The target is the ImmA/IrrE family metallo-endopeptidase of Microbacterium resistens.

Target sequence: MLTHLISVAEDLGLSVVWRKRAKRGGFHEGSRTIRLNPDQSDRVTISVLTHEIAHAVFGDTYTPYGPARAKQERRADEWAALYLITPERYAAAEERRGVHAAALAFELGVTIELVEGFQRLLQRHGDVTYVSARMGAGQWRHRSGVA

Starting minibinder sequence: SEEELEEILEFIEELLRAVKKLKKEADEDDEDMIDLLKILMSFLKFMKFLFKKAKKNGEDPEFLEEEKSQLKFVEIFIRRVAKKIKEKKKKKKR

Folding the sequences together gives this model.
């Protein structure tokens, strides 16, 4: 997965560099560079890299305004969650671990932020039945069969 | 196979057309819906890029097996969003 994501970033014209910093990662639009902290697990690294790719895909630039920045971060987490979390794996993880984001993050091999992003996407249907993997999975399977 | 990649690309184009239609129908004041449609549009364009590259390089779609599953999920999101927009339009006609 990590090698694949680095290749994807490079195909988008992004550079990936490894730097030990306080933050887990970052994206600098001007230089089109993703920075990753080398002292973190694959789970964190994959999640952060995908999150930073999302910033590049949206064309996000730094903003000092807190609400605007929070929106960029929330959107990047939601996009990355769509990329990394399959509905089948999420349903299985919910069945095994319940709905607590930390337990799901461990089971799914992603960060808590991406699990929370995935859960926010599910809730936006106005049909927030995704406290149960069976209810969610059954609903989308039925609808995916309609052309 | 190249045939499978072509089918996936056609499916992505169908989903892109659906999202574009929903963007025209959505209430412009519904910021949450507009943001969701932007996320879906961005994701589908990115998926199109990945599958186009795989086709150009003669790669097997198994390298993008996870991405194929995500397209099915995005289809579900699009259908649910379409239902929600249609219901909002019915309420505004009253």

Every structure and every effect on binding described here is predicted by computation, not measured.

The first step combines F46E, E67S and V74I and is predicted to weaken binding. Binder Phe46 lies against target Val8, Leu12, Trp79 and Tyr83, whereas Glu46 retains only Trp79, probably a poor setting for a charge. Ser67 loses the hydrogen bonds to target His4 and Tyr83, while Ile74 gains contact with target Leu82. Either loss could be responsible. The starting design remains the template, the best design so far, on which each step is made.

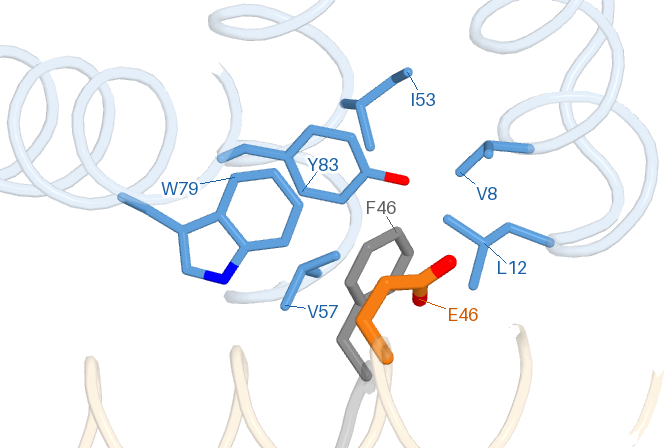
F46E near target Val8, Leu12, Trp79 and Tyr83, with the old side chain gray, the new one orange and target residues blue. These views use one predicted model apiece and draw its polar contacts as dashes; the text counts only contacts that most of the models share.

For the Q70E variant, the computed strength of binding shrinks sharply. Binder Gln70 hydrogen-bonds to the backbone of target Leu82, Tyr83 and Ile85. Glu70 loses these bonds and meets target Arg134 in a shifted pose. Glutamate has nearly the same shape but cannot donate hydrogen bonds to backbone carbonyls, which likely explains the loss.

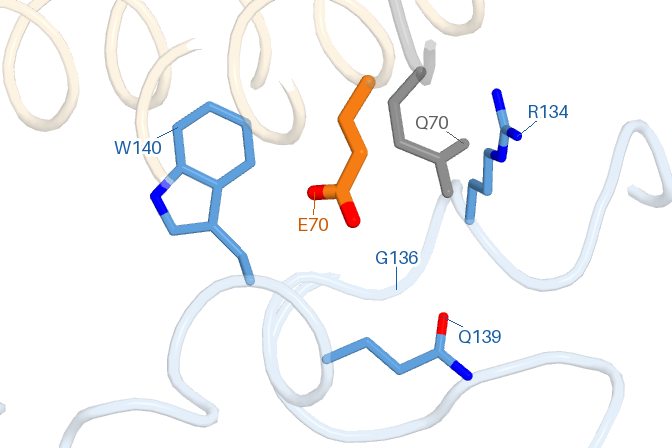
Q70E near target Arg134 and Trp140, with the old binder laid onto the new pose.

The S42Y variant, modelled with the target, is seemingly a stronger binder. Tyr42 gives up the serine's hydrogen bond to target Trp79 but covers target Val57 as well as Phe58. Burying more nonpolar surface appears to outweigh the lost bond, even though binder Lys38 now approaches the like charge of target Arg75. S42Y enters the template.

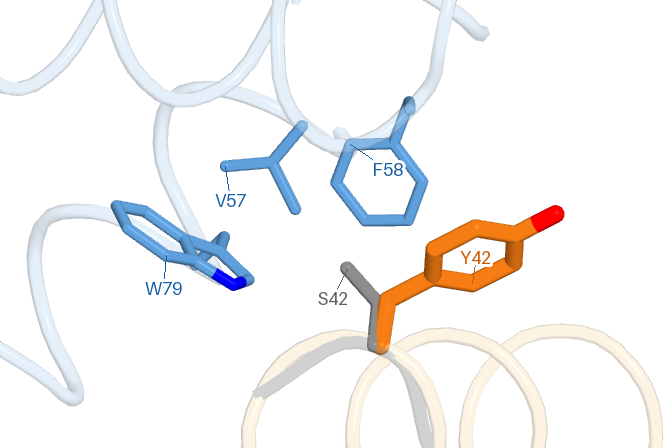
S42Y beside target Val57, Phe58 and Trp79.

F73I, in the binder's third helix, is predicted to disfavor binding strongly. Phe73 reaches target Leu82, Pro87, Phe118, Leu122 and Trp140, whereas Ile73 holds no lasting contact and the binder moves. The shorter, branched side chain presumably cannot span this hydrophobic site.

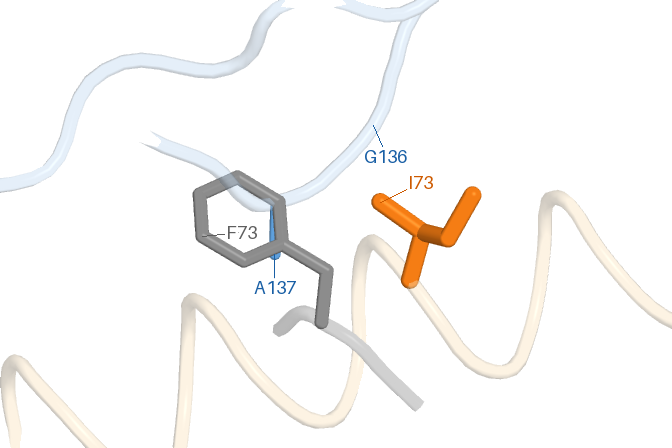
F73I near target Gly136 and Ala137, with the old binder laid onto the new pose.

With F63W, F77R and K84E, predicted binding deteriorates relative to the template. Trp63 rests more fully on target His4. Arg77 leaves target Leu121 for a hydrogen bond to the His125 backbone and a salt bridge with Asp127, and Glu84 loses the lysine's faint contacts around target Arg124. The new polar bonds may not repay the lost hydrophobic contact, although no edit is isolated here.

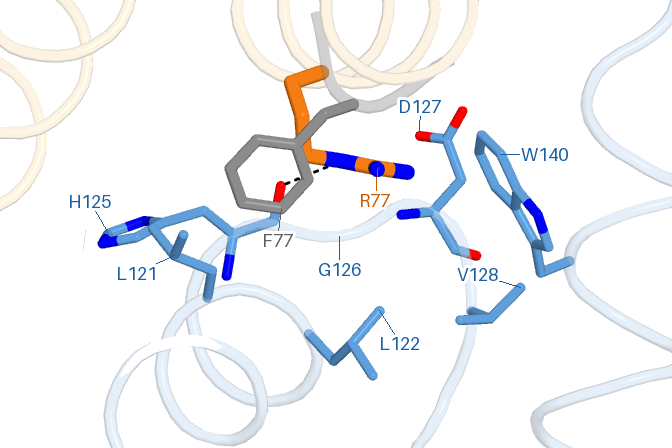
F77R among target Leu121, His125, Asp127 and Trp140.

F46Y is expected to be highly detrimental to binding. Tyr46 touches the same target residues as Phe46, namely Val8, Leu12, Val57, Trp79 and Tyr83, so the contacts do not explain the result. One possibility is that the added hydroxyl is crowded or left unpaired in this largely nonpolar patch.

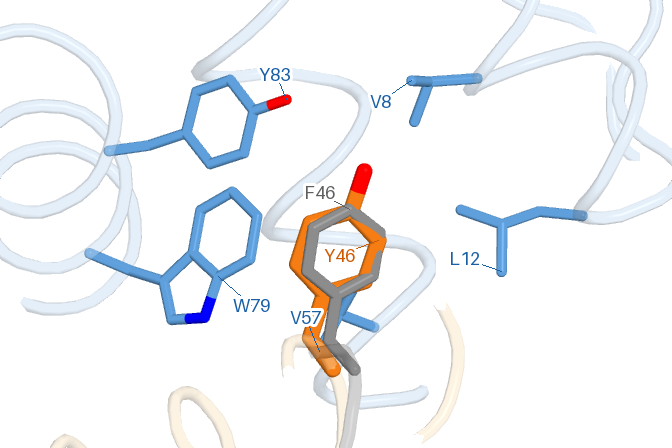
F46Y among target Val8, Leu12, Val57, Trp79 and Tyr83.

Together, F43M, F46H and E67M greatly weaken predicted binding. The variant cannot be placed reliably on the target, so its contacts are unknown. In the template, binder Phe43 lies on target Trp79, Leu82 and Tyr83, Phe46 fills the neighboring patch, and Glu67 hydrogen-bonds to target His4 and Tyr83. Replacing three partners of target Tyr83 at once may remove too much support.

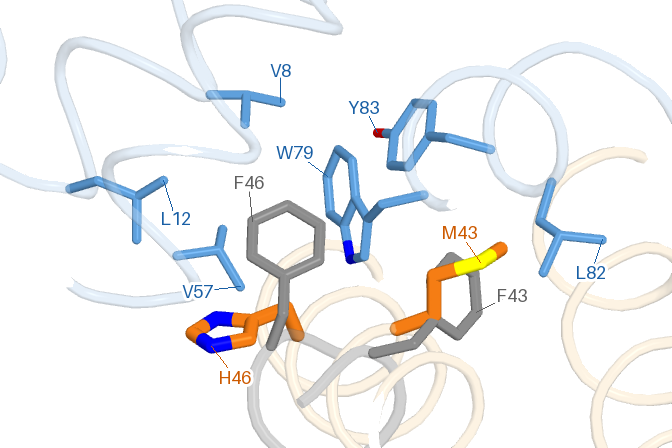
F46H and F43M with target Leu12, Trp79, Leu82 and Tyr83.

For the variant carrying I39D, F43K and Q70L, computed binding strength falls steeply, and again no dependable pose emerges. Binder Ile39 and Phe43, both nonpolar neighbors of target Trp79, become charged, and leucine cannot make the glutamine's hydrogen bonds to the target backbone. Any of these could be costly.

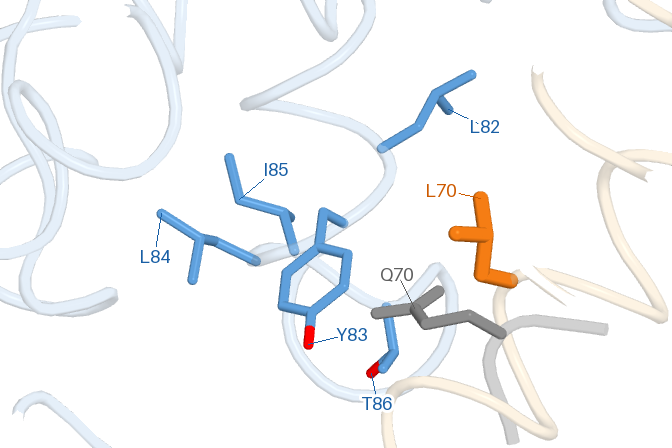
Q70L with target Leu82 through Thr86.

The variant with L36H, I39V and F46V is modelled as a stronger binder. His36 adds a hydrogen bond to target His125 and contact with Arg124. Val39 keeps the isoleucine's target partners, Phe58, Arg75, Glu78 and Trp79. Val46 touches only target Val57 and Trp79, suggesting that nonpolar character matters more here than a ring. Elsewhere, binder Asp35 gains a salt bridge with target Arg75. The credit cannot be divided, and all three edits join the template.

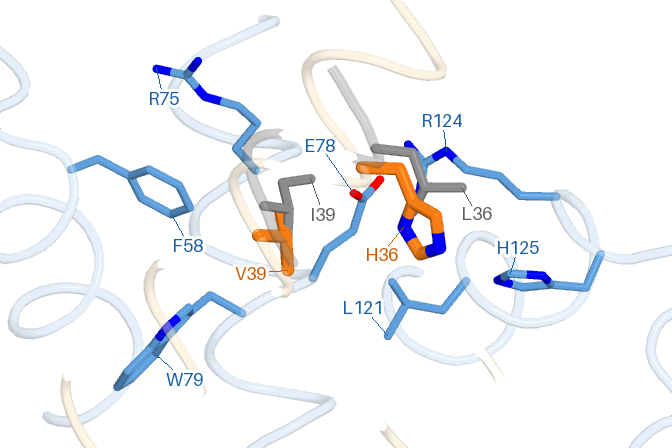
I39V and L36H near target Phe58, Arg75, Trp79, Arg124 and His125.

K23F, Q70S and I76Q jointly disfavor predicted binding. Binder position 23 has no stable contact before or after. Ser70 keeps the hydrogen bond to the backbone of target Leu82 but loses that to Ile85, plausibly for lack of reach. Gln76 gives up the isoleucine's contact with target Trp140, and binder Asp32 loses its salt bridge with target Arg124.

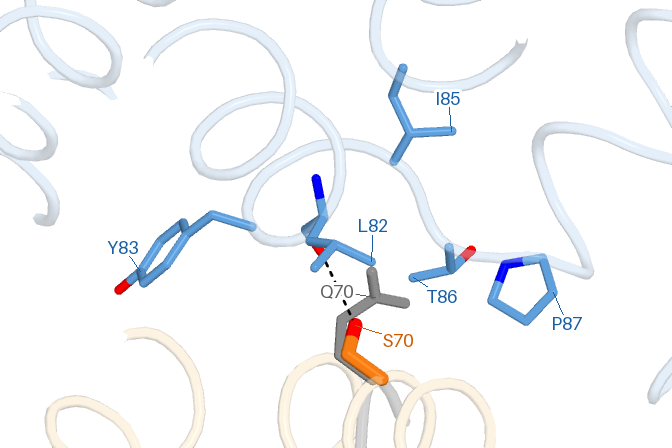
Q70S beside target Leu82, Ile85 and Thr86.

With F49L, L64F and R80A, computed binding deteriorates. Leu49 keeps target Leu12 but loses Asp11, Phe64 finds no stable partner, and Ala80 forfeits the salt bridge with target Asp127. The binder also repositions, and its Glu67 no longer bonds to target His4 and Tyr83. New contacts, including a hydrogen bond from binder Lys53 to target Ser7, apparently do not compensate.

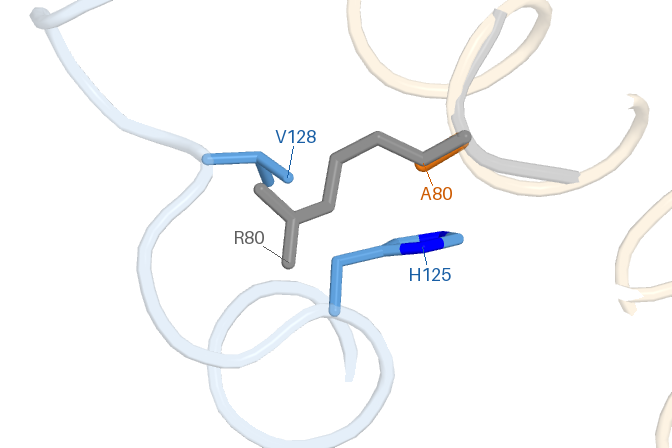
R80A near target His125 and Val128, with the old binder laid onto the new pose.

K84E alone is expected to be detrimental to binding. Binder Lys84 hydrogen-bonds to the backbone of target Arg124, whereas Glu84 only grazes that residue, and the salt bridge from binder Asp32 to the same arginine disappears. A hydrogen-bond donor seems to suit this position better than an acid.

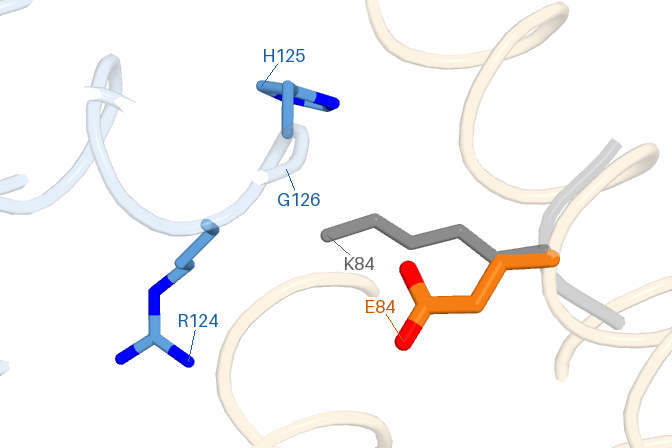
K84E beside target Arg124, His125 and Gly126.

E75K leaves predicted binding essentially unchanged. Binder Glu75 only brushes target Arg143, and Lys75 makes no persistent contact, so the charge reversal probably has little to act on. The edit is not carried forward.

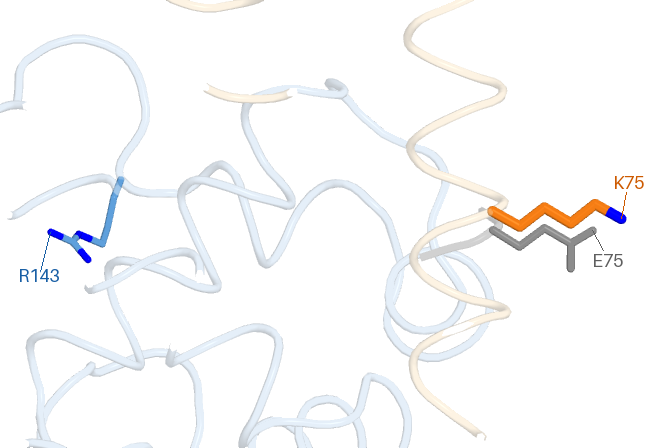
E75K near target Arg143.

For the L40M, E75D and F77W variant, modelled binding strength shrinks. Met40 and Asp75 lose marginal contacts with target Leu82 and Arg143, respectively. Trp77 keeps target Leu121 and His125 but loses Leu122, so the larger ring may fit less well than phenylalanine, though its share of the effect is uncertain.

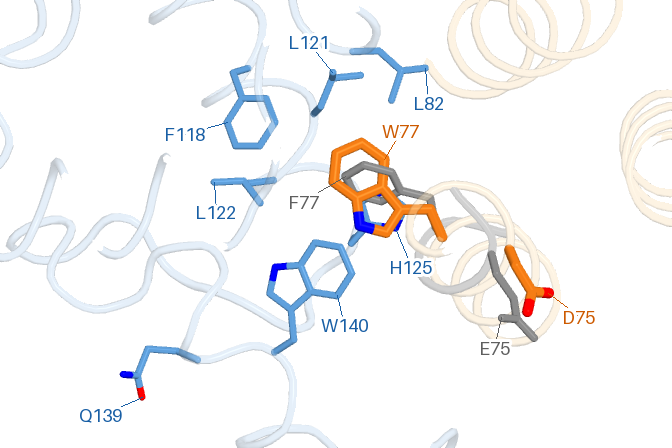
F77W and E75D with target Leu121, Leu122, His125 and Trp140.

The D35F and Y42L variant, modelled in the complex, is seemingly a much weaker binder. Phe35 lies along target Lys71, Arg74, Arg75 and Glu78, without the aspartate's salt bridges to Lys71 and Arg75. Leu42 still touches target Val57 and Phe58. Losing the acid on this mostly basic surface is a likely cause, but losing the tyrosine ring may also matter.

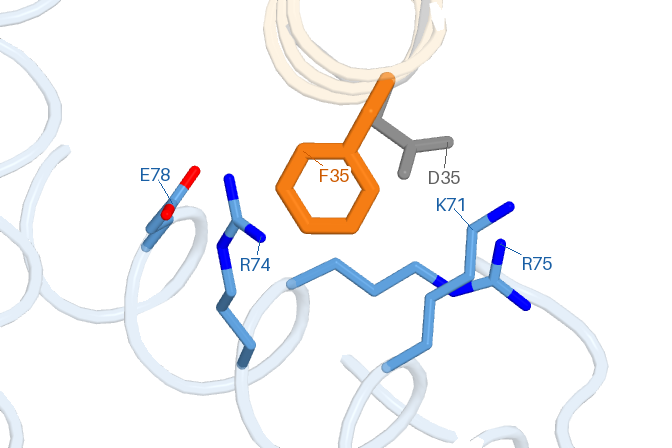
D35F among target Lys71, Arg74, Arg75 and Glu78.

D35E and K84E, both within the binding region, are predicted to disfavor binding. Glu35 keeps the salt bridge with target Arg75 but not with Lys71. Glu84 forms a salt bridge with target Arg124 in place of the lysine's bond to its backbone. Since K84E also lowers predicted binding alone, it may account for the result despite the new charge pair.

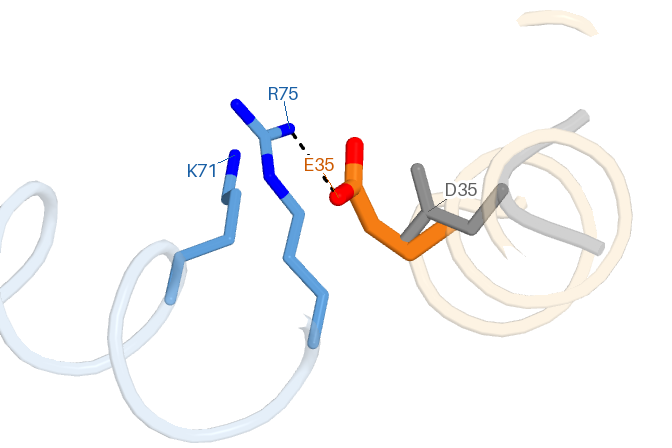
D35E beside target Lys71 and Arg75.

With D35E and K38E, computed binding improves over the template. Glu38 turns the lysine's like-charge encounter with target Arg75 into a salt bridge. Glu35 now pairs with target Arg74 and Arg124, although it sits near the acidic Glu78, and binder Asp32 trades its salt bridge with Arg124 for a backbone hydrogen bond. Better charge matching probably underlies the gain, though neither edit is tried alone. Both are kept.

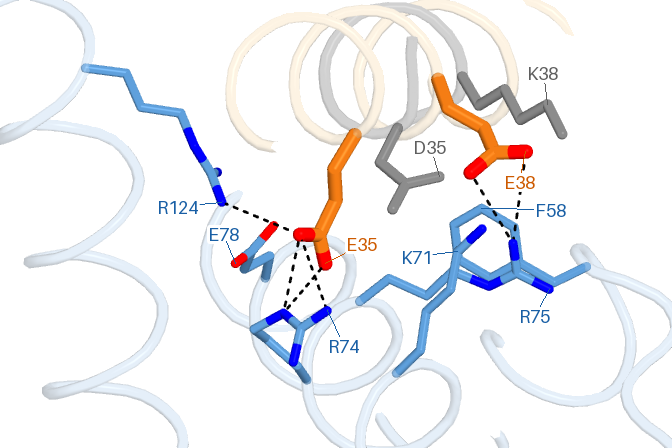
D35E and K38E among target Arg74, Arg75, Glu78 and Arg124.

The best design overall carries D35E, L36H, K38E, I39V, S42Y and F46V. It is predicted to bind far better than the starting design, and its interface is modelled with confidence.

Final sequence: SEEELEEILEFIEELLRAVKKLKKEADEDDEDMIEHLEVLMYFLKVMKFLFKKAKKNGEDPEFLEEEKSQLKFVEIFIRRVAKKIKEKKKKKKR

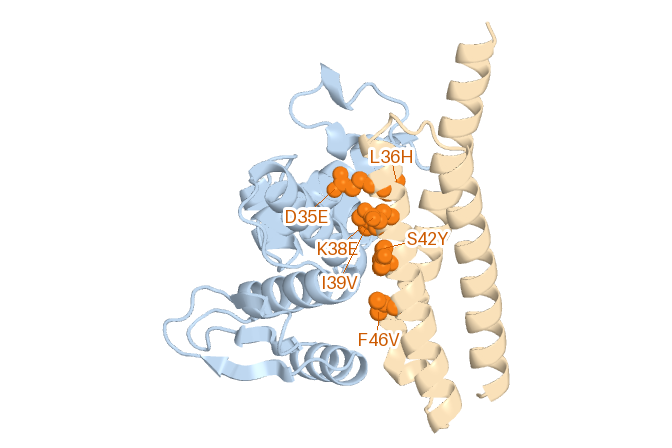
The final complex, with the target pale blue, the binder pale orange and side chains that differ from the start as orange spheres.

The predictions favor a nonpolar core carried by the binder's second and third helices. On the second, Val39, Tyr42, Phe43 and Val46 cover the target surface around Val57, Phe58, Trp79 and Tyr83. Tyrosine is preferred over serine at position 42, and position 46 accepts valine or phenylalanine. On the third, phenylalanine is favored at 73 and, less certainly, at 77.

Around this core, the favored binder has acids at 35 and 38 facing target Arg74 and Arg75, and hydrogen-bond donors, Gln70 and Lys84, reaching the target backbone. Binder His36, Glu67 and Arg80 add polar links to target His125, Tyr83 and Asp127, respectively, though the evidence for them comes from combined edits.

The predictions argue most clearly against tyrosine at binder position 46, isoleucine at 73, and glutamate at 70 or 84. Combined edits also caution against charged or polar side chains at 39, 43 and 46, and against removing the acid at 35.